User: The target is a response regulator transcription factor from Alphaproteobacteria, possibly just one domain of it: MKQTATRNGNRILIVDDDDDFRQILSQQMQLHEGFVATQVATAADALRESRNNSYDFIILDVGLPDMDGREACRVMRRNGVTTPIIMLTGADTEVDTILGLDSGANDYVTKPFRIEVLLARIRALDH

The starting minibinder is: SLSPEELKKNLKKAVLKDADIGKHTKLLKEAMEFVDEMTTKEKFEKALKEVEKIHEEAEKKGLSEKETIEKILEALKKVAKQ

Structure prediction before any mutation:
């Protein structure tokens, strides 16, 4: 059905090294917006996924084990990825804010958060 | 009249109601695992009733999010193991 093709716009890449967090976030995204989530734990895997597959949104943690998520975002943008990217951060610092402004990400959300906040940010970028 | 899949989805929504994402994630994951172990409409319906009751009690008594999730986890364990 053509409806399925118009709804293929719900693929999301979740990048976070916390397995429990990734699983809960993936379930919340599916339950509330019907996203189909691919989960990876490292920047290297995120870069591979963004090259090999189309995603409608990327949720990217700053604190990845192999690379700062902001640097991973910059690499994705240099590689031509135009997908909306929302960064997840811990406690804010001036250094994190400055680095985030230059990363090419579309928005930032501080952990912990209510799912409604993240969904509102996604809708603002998708609309 | 709801399918087991729809009941499972509703139960997961009820368990995650008002949760702060990035907080208590281990407890929430454990709760989701017990939901995933359930296969029958009877279990989903029973668990949903218990979870809804716990949320009402939490609101009335002002239970913390952690206390609420812990009560939910206990109820889910009991239903899953019946």
């Amino acid at each position: 059905m053509k409806q399925t093709a118009t709804r293929n716009g719900n693929r999301i890449l979740i990048v976070d090294d916390d397995d429990d967090f990734r699983q809960i976030l993936s379930q919340q995204m599916q339950l509330h917006e019907g996203f189909v989530a691919t989960q990876v734990a490292t920047a290297a895997d995120a870069l591979r996924e963004s090259r090999n597959n189309s995603y409608d949104f990327i949720i990217l943690d700053v604190g990845l084990p192999d690379m700062d998520g902001r640097e991973a975002c910059r690499v994705m943008r240099r590689n031509g990825v135009t997908t909306p990217i929302i960064m997840l951060t811990g406690a804010d610092t001036e250094v994190d804010t400055i680095l985030g402004l230059d990363s090419g990400a579309n928005d930032y959300v501080t952990k912990p958060f209510r799912i409604e906040v993240l969904l509102a940010r996604i809708r603002a970028l998708d609309h | 009249s709801l399918s087991p899949e729809e009941l499972k989805k509703n139960l997961k929504k009820a368990v995650l109601k008002d949760a702060d994402i990035g907080k208590h994630t281990k407890l929430l994951k454990e709760a989701m695992e017990f939901v995933d172990e359930m296969t029958t409409k009877e279990k989903f319906e029973k668990a949903l009733k218990e979870v809804e009751k716990i949320h009402e009690e939490a609101e009335k008594k002002g239970l913390s999010e952690k206390e609420t999730i812990e009560k939910i986890l206990e109820a889910l364990k009991k239903v899953a193991k019946q």

Where do they meet?

Model: The binder's first helix lies against target Ile24, Gln28 and Leu31, and its second against target Asp20, Phe21, Gln23, Ile24 and Gln27. The loop between them reaches the target's Pro112 to Ile115 stretch. All structures and binding outcomes here come from computer prediction, not measurement. Each variant is compared with the parent, the best design so far.

User: What does leucine in place of Lys26 do, in the binder's second helix?

Model: The predicted effect is strongly negative, and the variant has no reliable placement on the target. Lys26 only grazes target Asp20, so direct contact explains little. Its positive charge may help near that acidic residue.

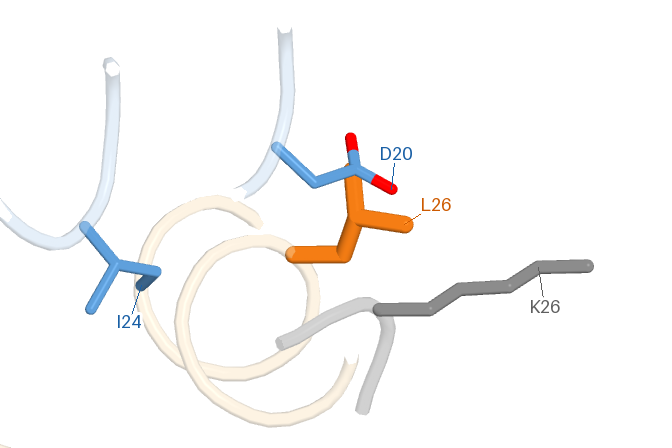
Leucine replacing Lys26, overlaid on the parent's pose near target Asp20 and Ile24, with the old side chain gray, the new orange and target residues blue. In every panel, a dashed line is a polar contact in that particular model; the text goes by what most predictions agree on, which may be fewer bonds.

User: And tyrosine in place of neighbouring Thr25?

Model: This has a large negative predicted effect, leaving the binding arrangement uncertain. Thr25 sits against target Asp20 and Phe21, probably with too little room for an aromatic ring.

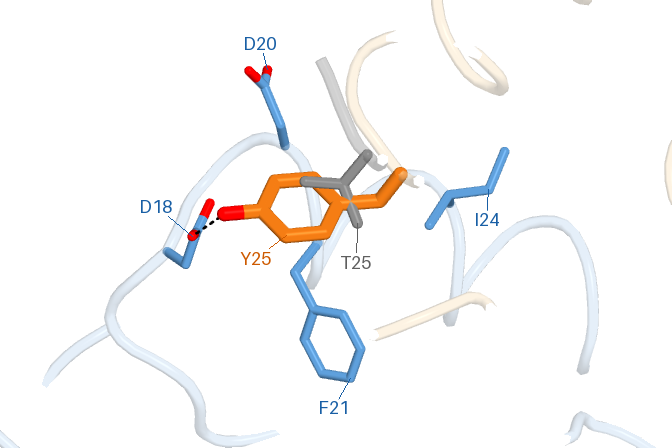
Tyrosine replacing Thr25, with target Asp18, Asp20, Phe21 and Ile24.

User: How about tyrosine in place of Ile21, in the binder's loop?

Model: The prediction is sharply negative, with no dependable docking. Ile21 nestles among target Phe21, Ile24, Gln28, Phe113 and Ile115, while its backbone hydrogen-bonds to that of Phe113. Tyrosine is likely too bulky for this largely hydrophobic pocket.

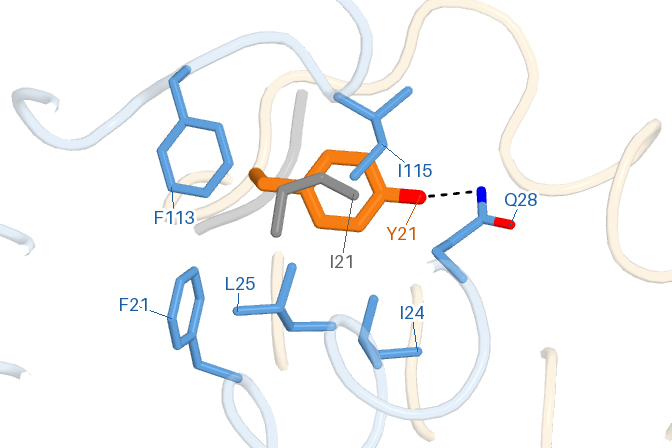
Tyrosine replacing Ile21, among target Phe21, Ile24, Leu25, Gln28, Phe113 and Ile115.

User: What if that loop takes leucine in place of Asp18, serine in place of Ala19 and arginine in place of Gly22?

Model: Together they have a strongly negative predicted effect, and no clear binding mode emerges. Asp18 forms a salt bridge with target Arg114, which leucine cannot do. Ala19 brushes target Phe113 and Arg114, and Gly22 lies by target Phe21 and Pro112, where arginine might be crowded. No single swap can be blamed.

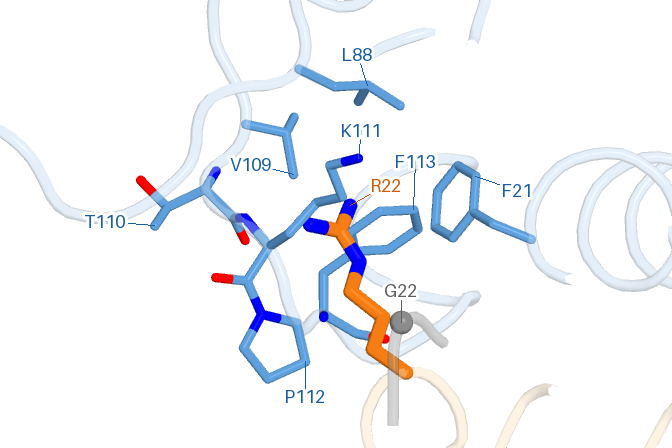
Arginine replacing Gly22, overlaid on the parent's pose near target Phe21, Lys111, Pro112 and Phe113.

User: What about leucine in place of Lys13, in the first helix?

Model: The predicted effect is positive. Lysine rests against target Leu31, while leucine keeps that contact and adds target His32. A nonpolar side chain plausibly covers this patch better. Leu13 carries forward.

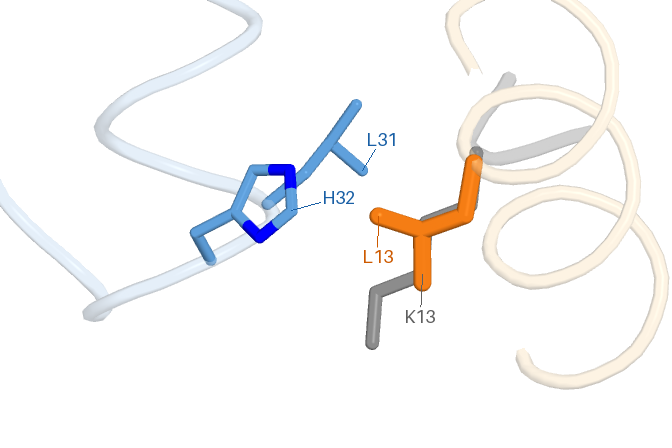
Leucine replacing Lys13, beside target Leu31 and His32.

User: Suppose the binder gets tyrosine in place of both Leu16 and Ile21, plus glutamate in place of Lys29?

Model: The combination is predicted to be heavily negative, without a trustworthy pose. In the parent, Leu16 touches target Gln28, Ile21 occupies the pocket, and Lys29 forms salt bridges with target Asp19 and Asp20. Tyr21 is already damaging alone, so this says little about the other swaps.

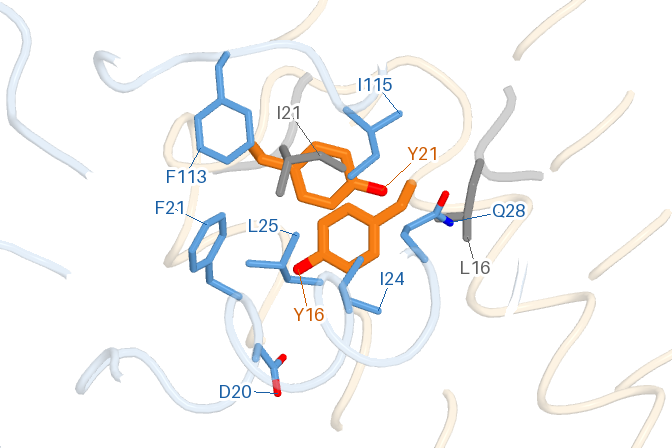
Tyrosines replacing Ile21 and Leu16, near target Phe21, Ile24, Gln28 and Phe113.

User: And glutamate in place of Lys29 by itself?

Model: Its predicted effect is also large and negative, with the docking unresolved. Lys29 lies along target Gln23 and Ile24 and pairs with Asp19 and Asp20. Glutamate presumably turns that attraction into repulsion.

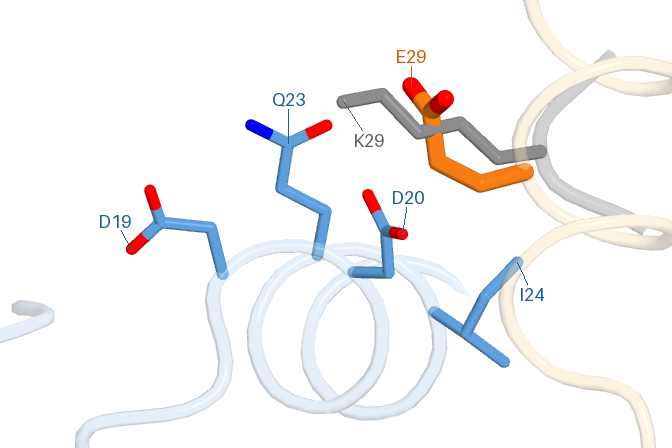
Glutamate replacing Lys29, near target Asp19, Asp20, Gln23 and Ile24.

User: How does valine in place of Ile21 fare?

Model: Here the prediction is positive. Valine retains target Phe21, Phe113, Ile115 and the backbone hydrogen bond, and trades target Gln28 for Leu25. Binder Thr25 also gains contact with target Ile24. The shorter branched side chain may seat more comfortably. Val21 joins Leu13 in the parent.

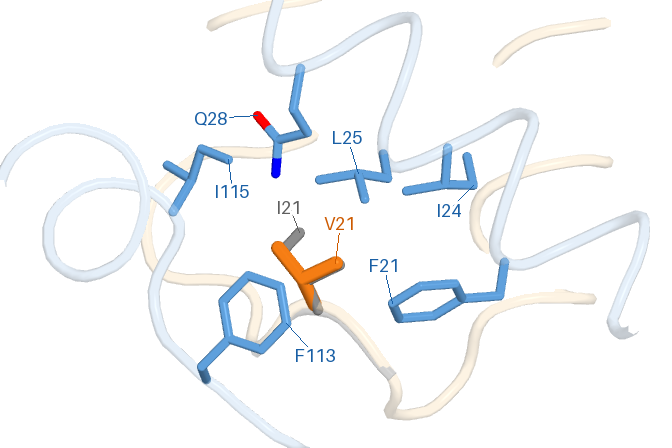
Valine replacing Ile21, among target Phe21, Ile24, Leu25, Gln28, Phe113 and Ile115.

User: What about alanine in place of Leu13, lysine in place of the binder's Asp20 and asparagine in place of Lys29?

Model: The predicted effect of the set is strongly negative. Ala13 loses target His32 and scarcely reaches Leu31. Lys20 leans on target Pro112 and Phe113, which aspartate only skims. Asn29 exchanges the salt bridge to target Asp20 for hydrogen bonds and still touches Ile24. Reduced hydrophobic cover at position 13 could contribute, but no swap is isolated.

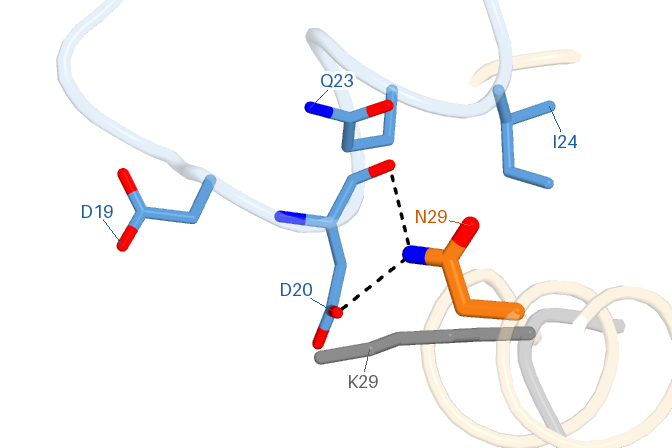
Asparagine replacing Lys29, near target Asp19, Asp20, Gln23 and Ile24.

User: And isoleucine in place of Leu13?

Model: That comes out negative in the prediction. Isoleucine keeps target Leu31 but misses His32. Elsewhere, binder Lys12 loses a hydrogen bond to target Gln27, and Lys29 loses contact with target Ile24. The two side chains are isomers, so shape appears to matter here.

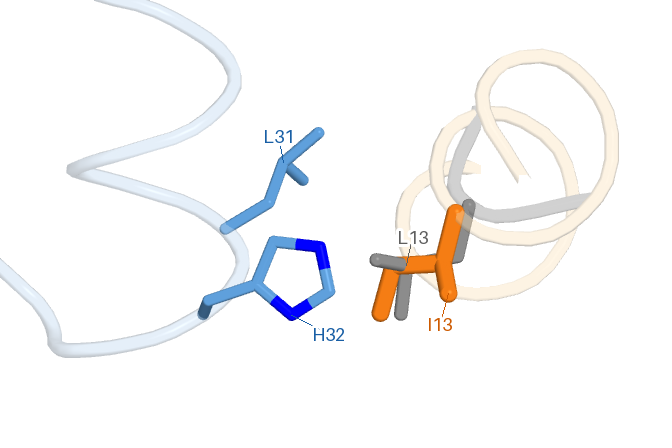
Isoleucine replacing Leu13, beside target Leu31 and His32.

User: What does alanine in place of Val21 do?

Model: It has a large negative predicted effect, and no convincing complex forms. Valine touches target Phe21, Leu25, Phe113 and Ile115, and a lone methyl group probably leaves that pocket underfilled.

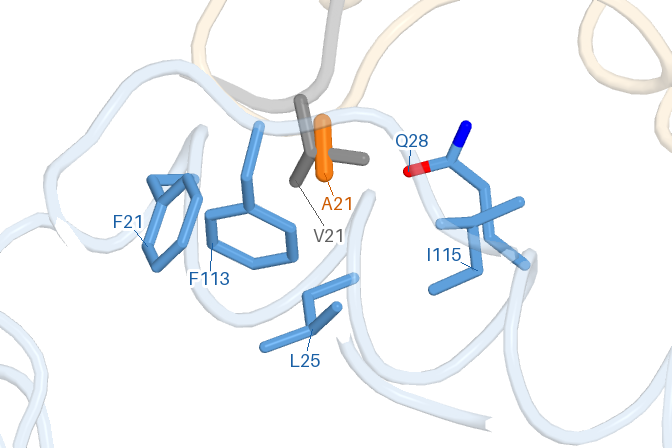
Alanine replacing Val21, among target Phe21, Leu25, Gln28, Phe113 and Ile115.

User: How about glutamine in place of Leu28, in the second helix?

Model: The predicted effect is about neutral. Glutamine meets target Ile24 as leucine does, although binder Lys12 loses its hydrogen bond to target Gln27. The position seems to tolerate polarity, and the parent keeps Leu28.

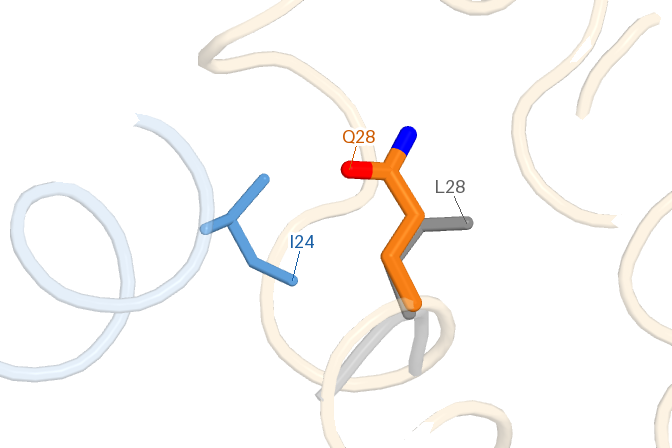
Glutamine replacing Leu28, beside target Ile24.

User: And serine in place of Lys9, in the first helix?

Model: The prediction is negative. Lysine lies against target Leu31, which serine hardly reaches. Binder Asp20 gains a salt bridge to target Arg114, but Lys29 loses target Ile24. Lysine's long carbon chain may provide useful cover for Leu31.

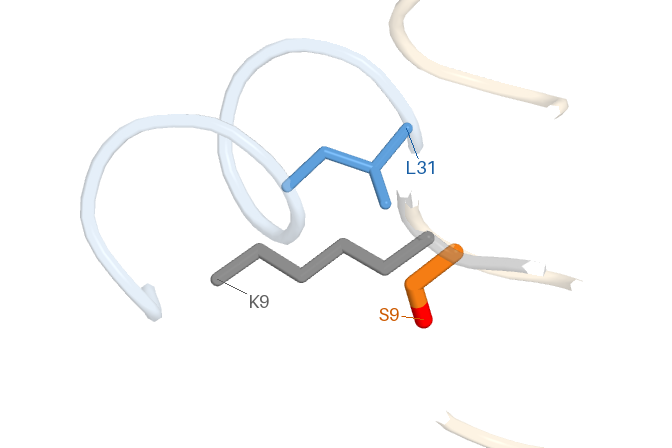
Serine replacing Lys9, beside target Leu31.

User: What happens with leucine in place of each of the binder's Asp20, Lys29 and Met32?

Model: Their joint predicted effect is positive. Leu20 settles against target Pro112, Phe113 and Arg114, all only skimmed by aspartate. Leu29 gives up the salt bridge but lies along target Asp20, Gln23 and Ile24. Leu32 just grazes target Ile24 and Gln27, whereas methionine rests on Gln27.

Binder Lys12 loses its hydrogen bond to target Gln27, Lys23 loses target Pro112, and Leu28 loses target Ile24. New nonpolar contact may outweigh these losses, though no swap earns individual credit. Position 29 evidently can do without positive charge in this setting. All three leucines carry forward.

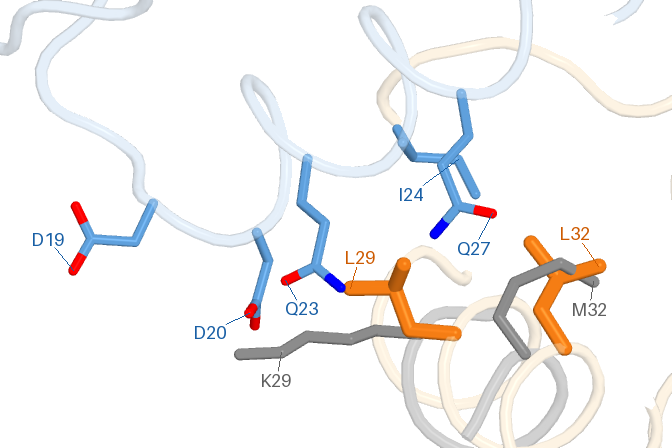
Leucines replacing Lys29 and Met32, near target Asp19, Asp20, Gln23, Ile24 and Gln27.

User: What about glutamate in place of Lys9, isoleucine in place of Leu16 and phenylalanine in place of Leu32?

Model: The net predicted effect is negative. Glu9 still touches target Leu31, Ile16 still touches target Gln28, and Phe32 makes fuller contact, with target Ile24, Gln27 and Leu31. These contacts do not explain the decline.

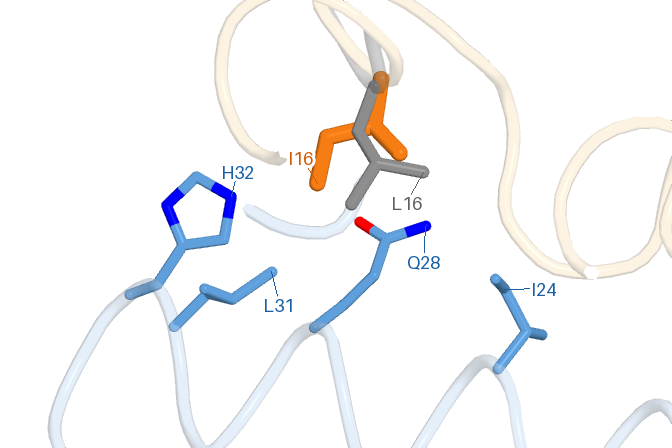
Isoleucine replacing Leu16, near target Ile24, Gln28, Leu31 and His32.

User: And alanine in place of Gly22, in the loop?

Model: Its effect is predicted to be negative. Glycine lightly touches target Phe21 and Pro112, while alanine presses against both and Lys111. Binder Leu16 also gains target Ile24. Added contact does not help here, perhaps because the loop needs glycine's small size or backbone freedom.

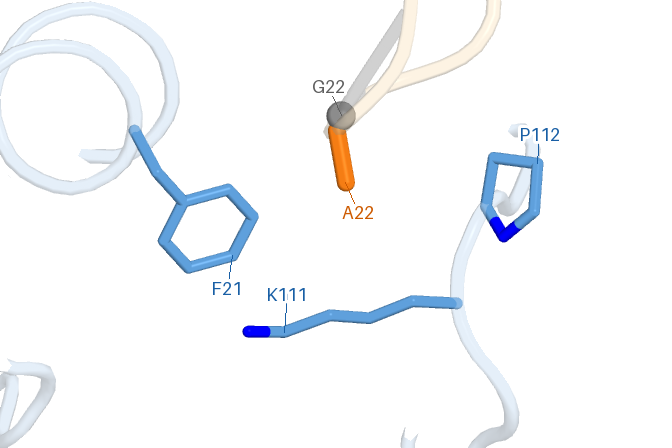
Alanine replacing Gly22, beside target Phe21, Lys111 and Pro112.

User: Which design comes out best overall?

Model: The one with Leu13, Leu20, Val21, Leu29 and Leu32. Its predicted gain over the start is large, and its interface is modelled with confidence.

Its sequence is: SLSPEELKKNLKLAVLKDALVGKHTKLLLEALEFVDEMTTKEKFEKALKEVEKIHEEAEKKGLSEKETIEKILEALKKVAKQ

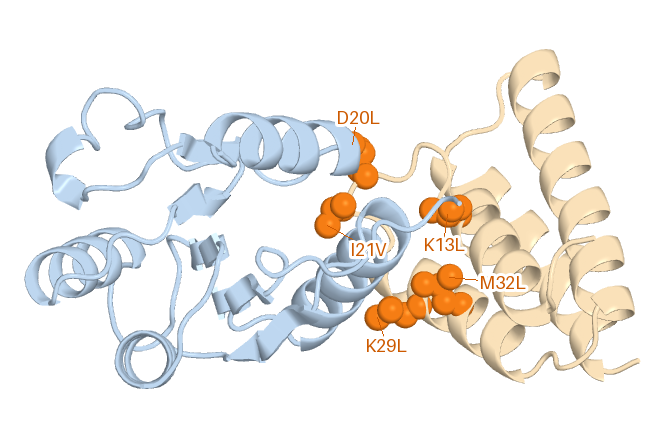
The final complex, with the target pale blue, the binder pale orange and side chains that differ from the start as orange spheres.

User: So what does this target want from a binder?

Model: The predictions favor a compact, branched hydrophobic residue at binder position 21, set among target Phe21, Leu25, Phe113 and Ile115, with a backbone hydrogen bond to Phe113. Valine does best, ahead of isoleucine. Nearby, they favor keeping Gly22 and Thr25.

On the first helix, they favor leucine at 13 against target Leu31 and His32, and lysine over serine at 9, with Lys12 and Leu16 also in contact. On the second, they favor Lys26, which forms a salt bridge with target Asp20 in the final model. Leucines at 20, 29 and 32 are supported only as a group, with Leu20 covering target Pro112 to Arg114 and Leu29 covering target Asp20, Gln23 and Ile24. Position 28 accepts leucine or glutamine.

The predictions argue against tyrosine at 21 or 25, alanine at 21 or 22, isoleucine at 13, leucine at 26, and a negative charge at 29, facing the target's aspartates.